A protein surface that mixes oily side chains with charged ones poses a chemical problem: a binder must cover the nonpolar parts closely without stranding a charge away from water. The target here is a bacterial UPF0033 domain-containing protein, possibly just one domain of it, and the binder is a nanobody.

Target sequence: MILTRPLPADESLDTRGLYCPLPVVKTAERMKELQDGTLLEVLSDDAGIEADLPAWCAGFGHEYLGSFRDGGQWRLYVRKKMVD

Starting nanobody: QVQLVESGGGPVEAGGSLRLSCAASGRTSDIYGMAWFRQAPGKEREFLSVLVWSTDSTSIADSVKGRFTMSRDPAKITVYLQMNGLKPEDTAVYYCAAGFSFLSLLRRLLGENVDWGQGTQVTVSS

Predicted structure:
């Protein structure tokens, strides 16, 4: 989903300058440190990130909320899964 | 099933170079990507580099950027790690891994349920 405005995220992670699959690796590492339900903003300029990050969310049970195009880069929003 | 064999390690003096190889055999036609890791005694396994086969795209960890490069032989399912400017802190066992999809490769990069081979020892003397 392409957003028209950035979301008010709880945390932000900068993965610019990295490309497939490293932005997702860095996101996964950061997710281990976050509380369930935390909204994480991921910054990326990788051409494949808009496909890769949703695929990771689906595969690992996190919620993908969308992406906002900010000039030549992406701000992507993911929420850490709620664990029972 | 795919078998991975790491080779090319050995003793080297600080400032020297080595080229590691990882040869894949078995059912290799479906490999999506391959990666290099290392583990020093008493430390957690560290990601070094990854290559996506279809695009020949590589990514290198910041800790070794500028000194290590990853490449492949397109005629064989073999990847290489060229290591230059070696330092004593590069002393470790070096491992390769393969993934058969984006998610499978990603799981290996995150360290989940991976059967590591014996690796190849690199020892850098000062």
């Amino acid at each position: 989903m392409i957003l028209t405005r950035p979301l008010p995220a709880d945390e932000s992670l900068d993965t610019r300058g990295l490309y497939c699959p490293l932005p997702v690796v860095k996101t996964a590492e950061r997710m281990k440190e976050l509380q369930d339900g935390t909204l994480l903003e991921v910054l990326s300029d990788d051409a494949g990130i808009e496909a890769d990050l949703p695929a990771w969310c689906a595969g690992f049970g996190h919620e993908y909320l969308g992406s906002f195009r900010d000039g030549g880069q992406w701000r992507l929003y993911v929420r850490k899964k709620m664990v029972d | 099933q795919v078998q991975l064999v790491e080779s090319g390690g050995g003793p080297v003096e600080a400032g020297g170079s080595l080229r590691l190889s990882c040869a894949a055999s078995g059912r290799t036609s479906d490999i999506y990507g391959m990666a290099w890791f290392r583990q020093a005694p008493g430390k957690e396994r560290e990601f070094l580099s990854v290559l996506v086969w279809s695009t020949d795209s590589t990514s290198i960890a910041d800790s070794v950027k500028g000194r290590f490069t990853m490449s492949r032989d397109p005629a064989k399912i073999t990847v290489y790690l060229q290591m230059n400017g070696l330092k004593p802190e590069d002393t470790a066992v070096y491992y390769c891994a393969a993934g058969f999809s984006f998610l499978s490769l990603l799981r290996r990069l995150l360290g989940e349920n991976v059967d590591w081979g014996q690796g190849t020892q690199v020892t850098v003397s000062s």

Every structure and binding effect described here is computed, and none is measured. Residues are numbered sequentially along each chain, without an antibody numbering scheme. Each mutant carries replacements in the nanobody, whose recognition loops are called CDRs, and is compared with the parent, the best design so far.

## Mutant 1: Ser57 to Arg

The starting nanobody has no reliable docking position, so Ser57 in CDR2 has no known partner. What does a long, positively charged side chain do here?

Result: The replacement is computed to be favorable, and the mutant becomes the parent. Arg57 lies against the target's Tyr19 and forms a salt bridge with its Asp46. Reaching both loop residues probably helps settle the binder in place.

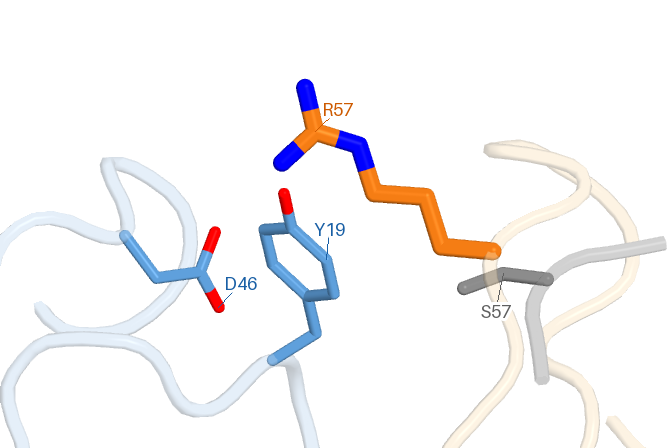
Ser57 to Arg beside target Tyr19 and Asp46, with the old side chain gray, the new one orange and target residues blue. These views use one predicted model apiece and draw its polar contacts as dashes; the discussion ignores those that don't recur across predictions.

## Mutant 2: Phe102 to Asn

Phe102 in CDR3 rests against the target's Pro21, Val24, Asp52 and Ala55. How does a smaller, polar amide compare?

Result: The predicted loss is large, and the binder no longer docks convincingly. Asparagine probably cannot replace the ring's broad contact with these mostly nonpolar neighbors.

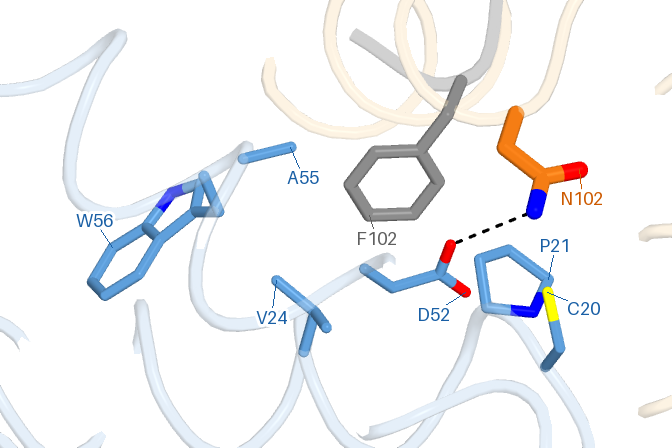
Phe102 to Asn, with target Pro21, Val24, Asp52, Ala55 and Trp56.

## Mutant 3: Leu106 to Gly

Leu106 in CDR3 touches the target's Val24, Val25 and Trp56. What happens without its side chain?

Result: Removing it is computed to be strongly unfavorable, with no dependable pose. Glycine likely leaves a hydrophobic gap and may also loosen the loop.

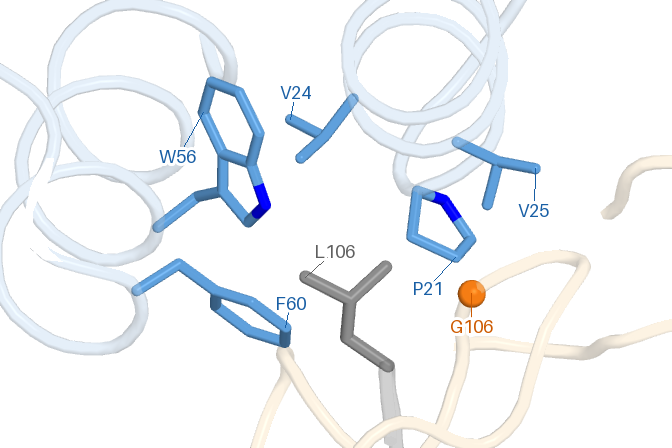
Leu106 to Gly laid onto the parent's pose, with target Val24, Val25 and Trp56.

## Mutant 4: Phe102 to Trp

The parent's Phe102 meets target Pro21, Val24, Asp52 and Ala55. How does a larger aromatic ring fare among them?

Result: Tryptophan brings a large predicted loss and leaves the binder's placement uncertain. Since asparagine also fares badly, the position appears to need the right size as well as nonpolar character.

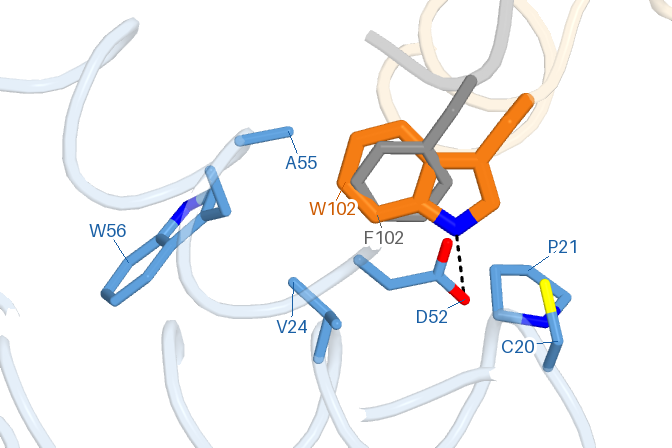
Phe102 to Trp, with target Pro21, Val24, Asp52, Ala55 and Trp56.

## Mutant 5: Ser59 to Val

Ser59 in CDR2 contacts the target's Leu22. What follows from putting a branched, nonpolar side chain next to that leucine?

Result: Valine is computed to be unfavorable, and no clear binding arrangement emerges. Matching oily groups is evidently not enough; branching close to the backbone may fit poorly here.

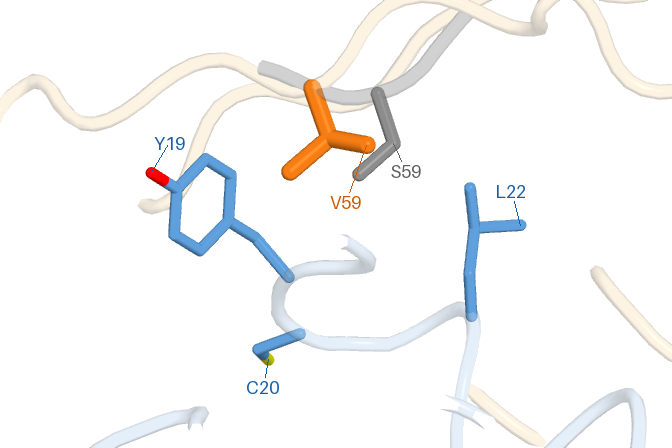
Ser59 to Val, with target Tyr19, Cys20 and Leu22.

## Mutant 6: Leu106 to Phe

Leu106 sits against target Val24, Val25 and Trp56. How does this patch respond to an aromatic ring?

Result: There is a predicted loss, milder than with glycine, and the docking is again unreliable. Phenylalanine preserves the hydrophobicity but may be too bulky or too flat for the space.

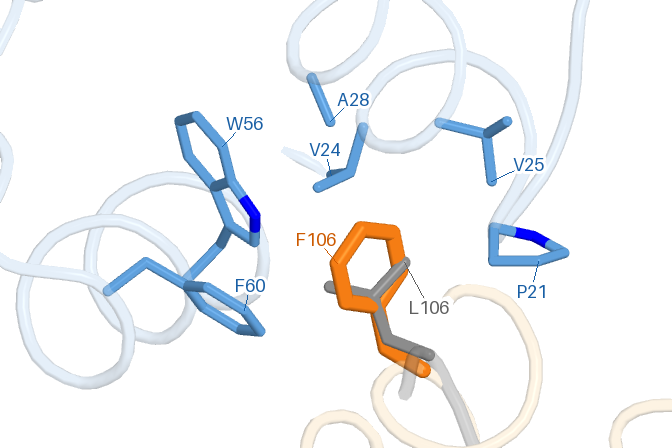
Leu106 to Phe, with target Val24, Val25, Trp56 and Phe60.

## Mutant 7: Ser59 to Pro

Ser59 still touches target Leu22. What is the effect of proline, whose side chain closes back onto the backbone?

Result: A predicted gain makes this mutant the parent. Pro59 keeps the contact with Leu22 and also meets the target's Tyr19. Given valine's result, the benefit probably comes from the compact ring or its backbone restraint, beyond simple hydrophobicity.

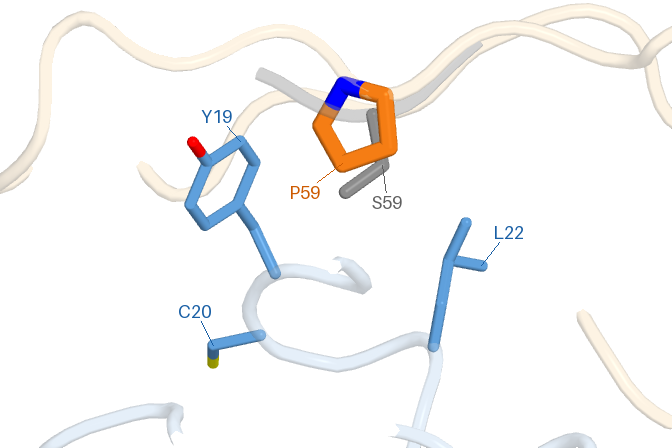
Ser59 to Pro, with target Tyr19, Cys20 and Leu22.

## Mutant 8: Asp56 to Gly

Asp56 in CDR2 has no consistent contact with the target. Does its negative charge matter?

Result: Predicted binding is essentially unchanged, so the parent stays. Gly56 makes no lasting contact either. Elsewhere, the binder's Arg107 loses a hydrogen bond to the backbone of target Gly59, apparently at little cost.

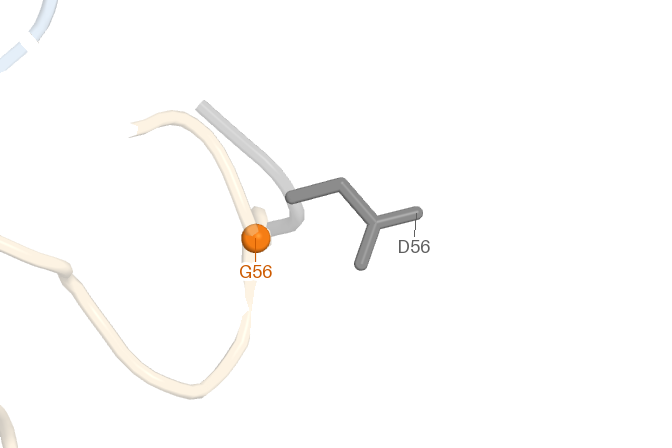
Asp56 to Gly, with no target residue close enough to be drawn.

## Mutant 9: Arg107 to Ile and Leu110 to Gly

In CDR3, Arg107 hydrogen-bonds to the backbone of target Gly59 and leans on target Phe60. Leu110 touches the target's Val25, Ala28 and Phe60. What do the two replacements do together?

Result: The pair is computed to be strongly unfavorable, and the binder finds no settled position. Stripping away the leucine's nonpolar surface is a plausible cause, but its effect cannot be separated from that of replacing the arginine.

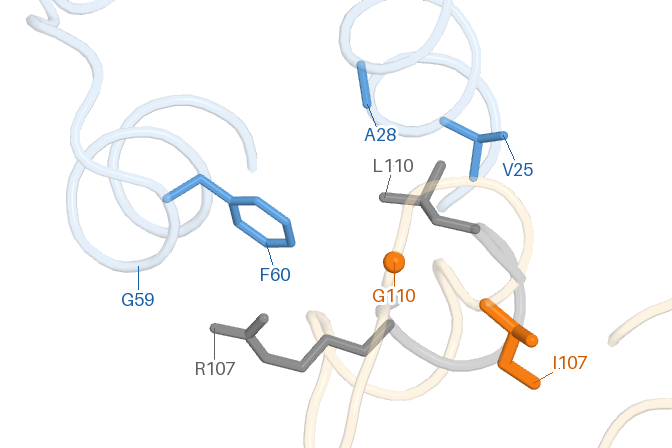
Arg107 to Ile and Leu110 to Gly laid onto the parent's pose, with target Val25, Ala28, Gly59 and Phe60.

## Mutant 10: Ser104 to Ala and Leu106 to Ile

Ser104 in CDR3 has no regular target partner, while Leu106 contacts target Val24, Val25 and Trp56. What comes of dropping a hydroxyl and moving a methyl branch?

Result: Together they give a predicted gain, and both pass into the new parent. Ala104 remains without steady contact, Ile106 touches target Pro21 and Val24, and the binder's Leu103 picks up target Trp56. Arg107 loses its backbone hydrogen bond, while the binder's Leu109 and Leu110 leave target Pro21 and Val25, respectively. The loop may sit more comfortably, though neither replacement can be credited alone.

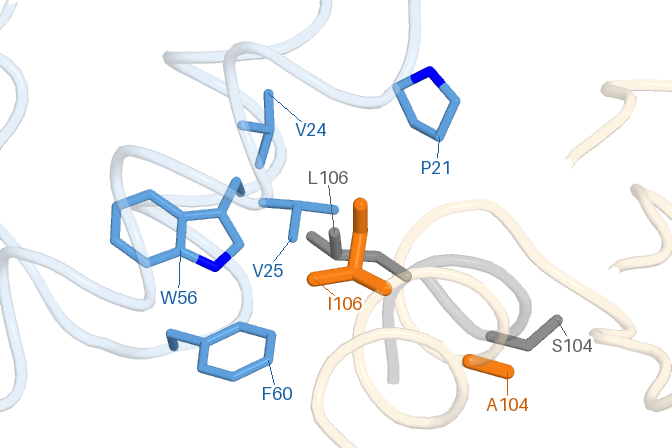
Ser104 to Ala and Leu106 to Ile, with target Pro21, Val24, Val25 and Trp56.

## Mutant 11: Leu109 to Ile

Leu109 in CDR3 lies against the target's Val25. What does the same exchange of isomers do here?

Result: This one is computed to be unfavorable. Ile109 still touches Val25, but the binder's Phe102 loses contact with target Ala55 and Trp56. The altered branching may shift the loop and disturb packing some distance away.

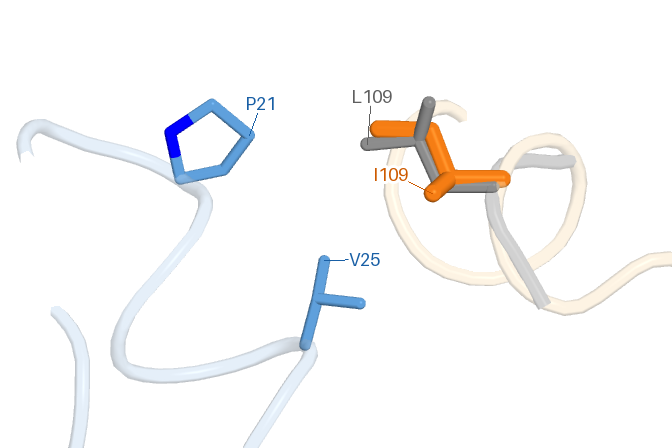
Leu109 to Ile, with target Pro21 and Val25.

## Mutant 12: Val50 to Trp and Arg107 to Met

Val50 in CDR2 touches target Pro21, and Arg107 rests on target Phe60. How does the interface take a large ring at one position and an uncharged chain at the other?

Result: A large predicted loss follows, despite new contacts. Trp50 adds target Cys20, and Met107 adds target Gly59. The binder's Glu44 forms a salt bridge with target Lys32, while its Phe47 and Phe102 reach target Pro21 and Cys20, respectively. However, Phe102 and Leu103 both leave target Trp56, and Leu103 also leaves Phe60. That lost packing may outweigh the additions, and either replacement could be responsible.

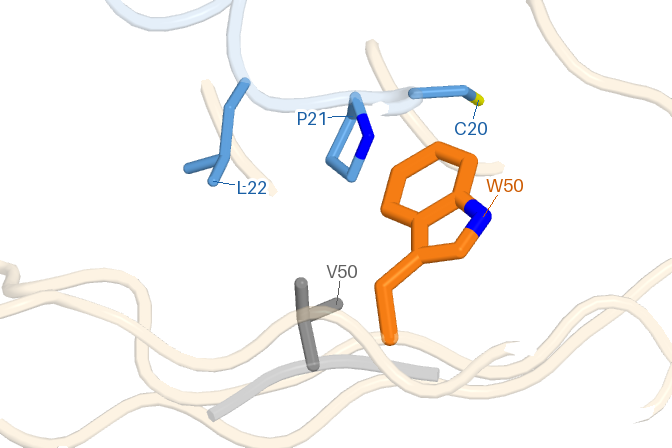
Val50 to Trp, with target Cys20, Pro21 and Leu22.

## Mutant 13: Arg57 to Leu

In the present parent, Arg57 lies against target Tyr19, with no steady salt bridge. How does a purely nonpolar side chain compare?

Result: Leucine gives a predicted loss, although it too touches Tyr19. The contacts do not explain the difference; arginine's reach or its charge near target Asp46 may still matter.

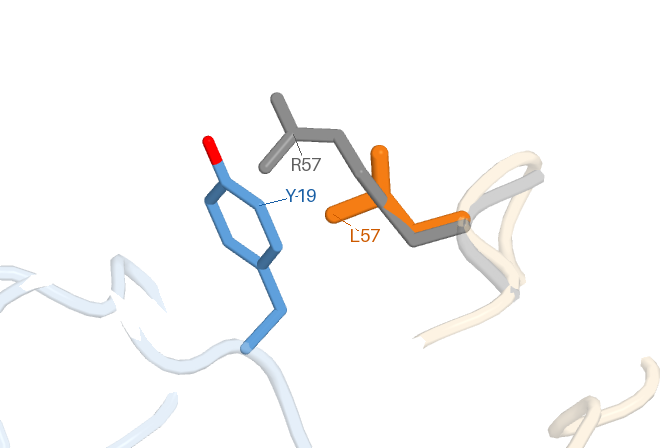
Arg57 to Leu, with target Tyr19.

## Mutant 14: Pro59 to Thr and Phe102 to Tyr

Pro59 contacts target Tyr19 and Leu22, and Phe102 now meets target Val24, Asp52, Ala55 and Trp56. What happens when each position takes a hydroxyl-bearing residue?

Result: The combination is computed to be highly unfavorable, leaving no trustworthy pose. Threonine branches like the valine tried earlier, and tyrosine adds both bulk and polarity to the ring. Either or both could spoil the fit.

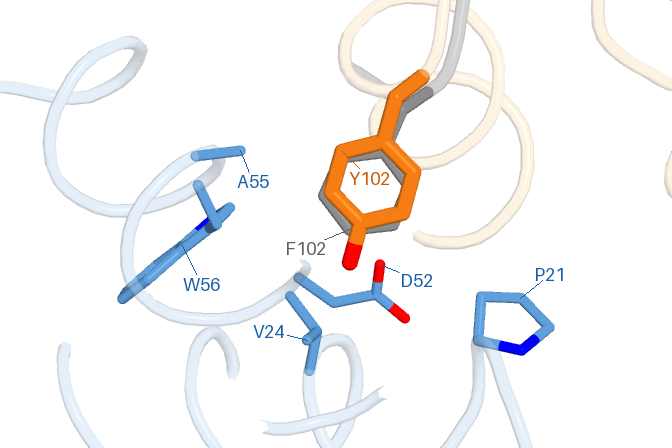
Phe102 to Tyr, with target Val24, Asp52, Ala55 and Trp56.

## Mutant 15: Arg57 to Phe and Leu103 to Val

Arg57 touches target Tyr19, while Leu103 in CDR3 spans target Trp56, Gly59 and Phe60. What results from an aromatic ring at the first position and a shorter chain at the second?

Result: The mutant shows a large predicted loss. Phe57 retains Tyr19, but Val103 reaches only Gly59 and Phe60. The binder's Ile106 gains target Trp56 and Phe60, its Leu110 gains Phe60, and its Phe102 loses target Ala55. Both the missing charge and the shorter reach may contribute.

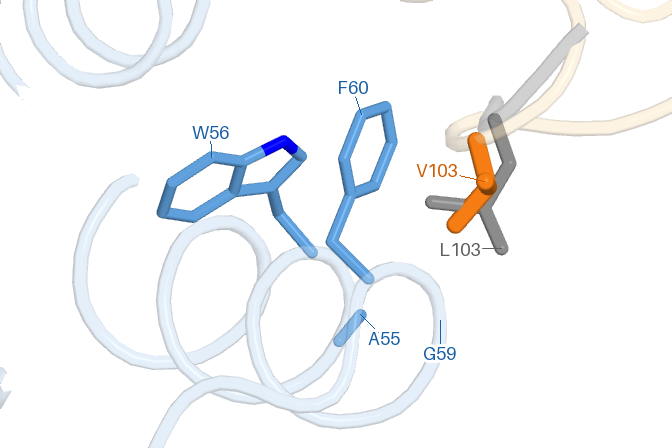
Leu103 to Val, with target Ala55, Trp56, Gly59 and Phe60.

## Mutant 16: Arg108 to Val

Arg108 in CDR3 makes no persistent contact with the target. What does a small, uncharged side chain do in its place?

Result: Valine is computed to be favorable and is carried forward. It has no steady target partner either, and the binder's Ile106 loses target Pro21. These contacts do not account for the gain, which might reflect the loop's shape or charge.

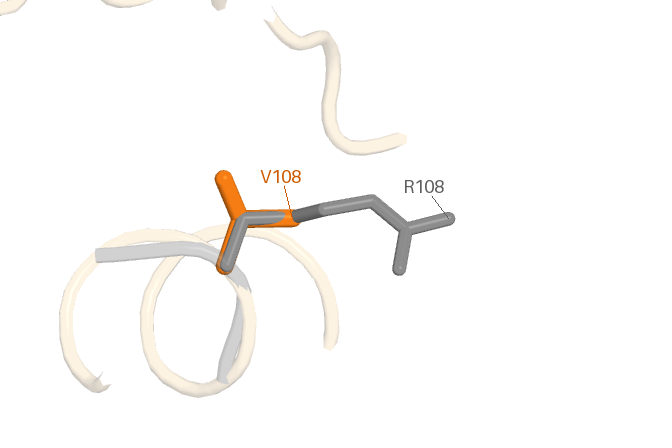
Arg108 to Val, with no target residue close enough to be drawn.

## What the target favors

Mutant 16 is the best design overall, carrying Arg57, Pro59, Ala104, Ile106 and Val108. Its predicted gain over the start is large, although the modelled interface is only moderately confident.

Final nanobody: QVQLVESGGGPVEAGGSLRLSCAASGRTSDIYGMAWFRQAPGKEREFLSVLVWSTDRTPIADSVKGRFTMSRDPAKITVYLQMNGLKPEDTAVYYCAAGFSFLALIRVLLGENVDWGQGTQVTVSS

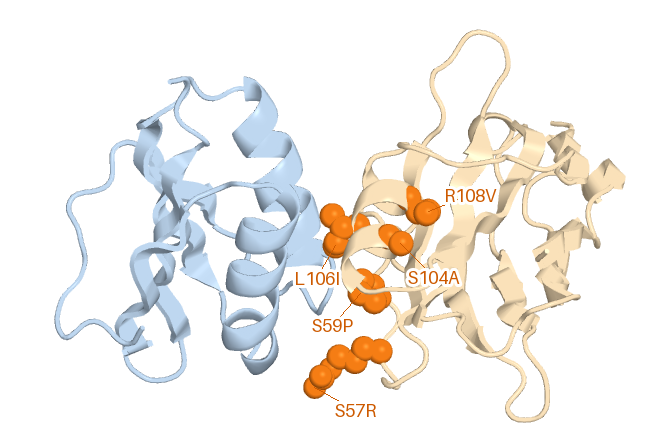
The final complex, with the target pale blue, the binder pale orange and side chains that differ from the start as orange spheres.

The predictions favor closely fitted nonpolar side chains from CDR3 on the target's helices. The binder's Phe102 covers target Val24, Asp52, Ala55 and Trp56, and its Leu103 covers target Trp56, Gly59 and Phe60. Binder residues Ile106, Arg107, Leu109 and Leu110 meet target Val24, Phe60, Val25 and Ala28, respectively, while the binder's Glu112 forms a salt bridge with target Lys32.

Around the target's Tyr19, the predictions favor a long, positive arginine at binder position 57 and a compact proline at 59. The binder's Val50 and Val52 contact target Pro21, and its framework residue Phe47 joins Pro59 on target Leu22.

On the binder, the predictions favor keeping phenylalanine at 102, a medium aliphatic side chain at 106 and leucine at 109. They weigh against Asn or Trp at 102, Gly or Phe at 106, Ile at 109, Val at 59 and Leu at 57. Evidence at 50, 103, 107 and 110 comes only from paired replacements, so it calls for caution without settling what each needs. Throughout, fit appears to matter more than added bulk or extra contacts.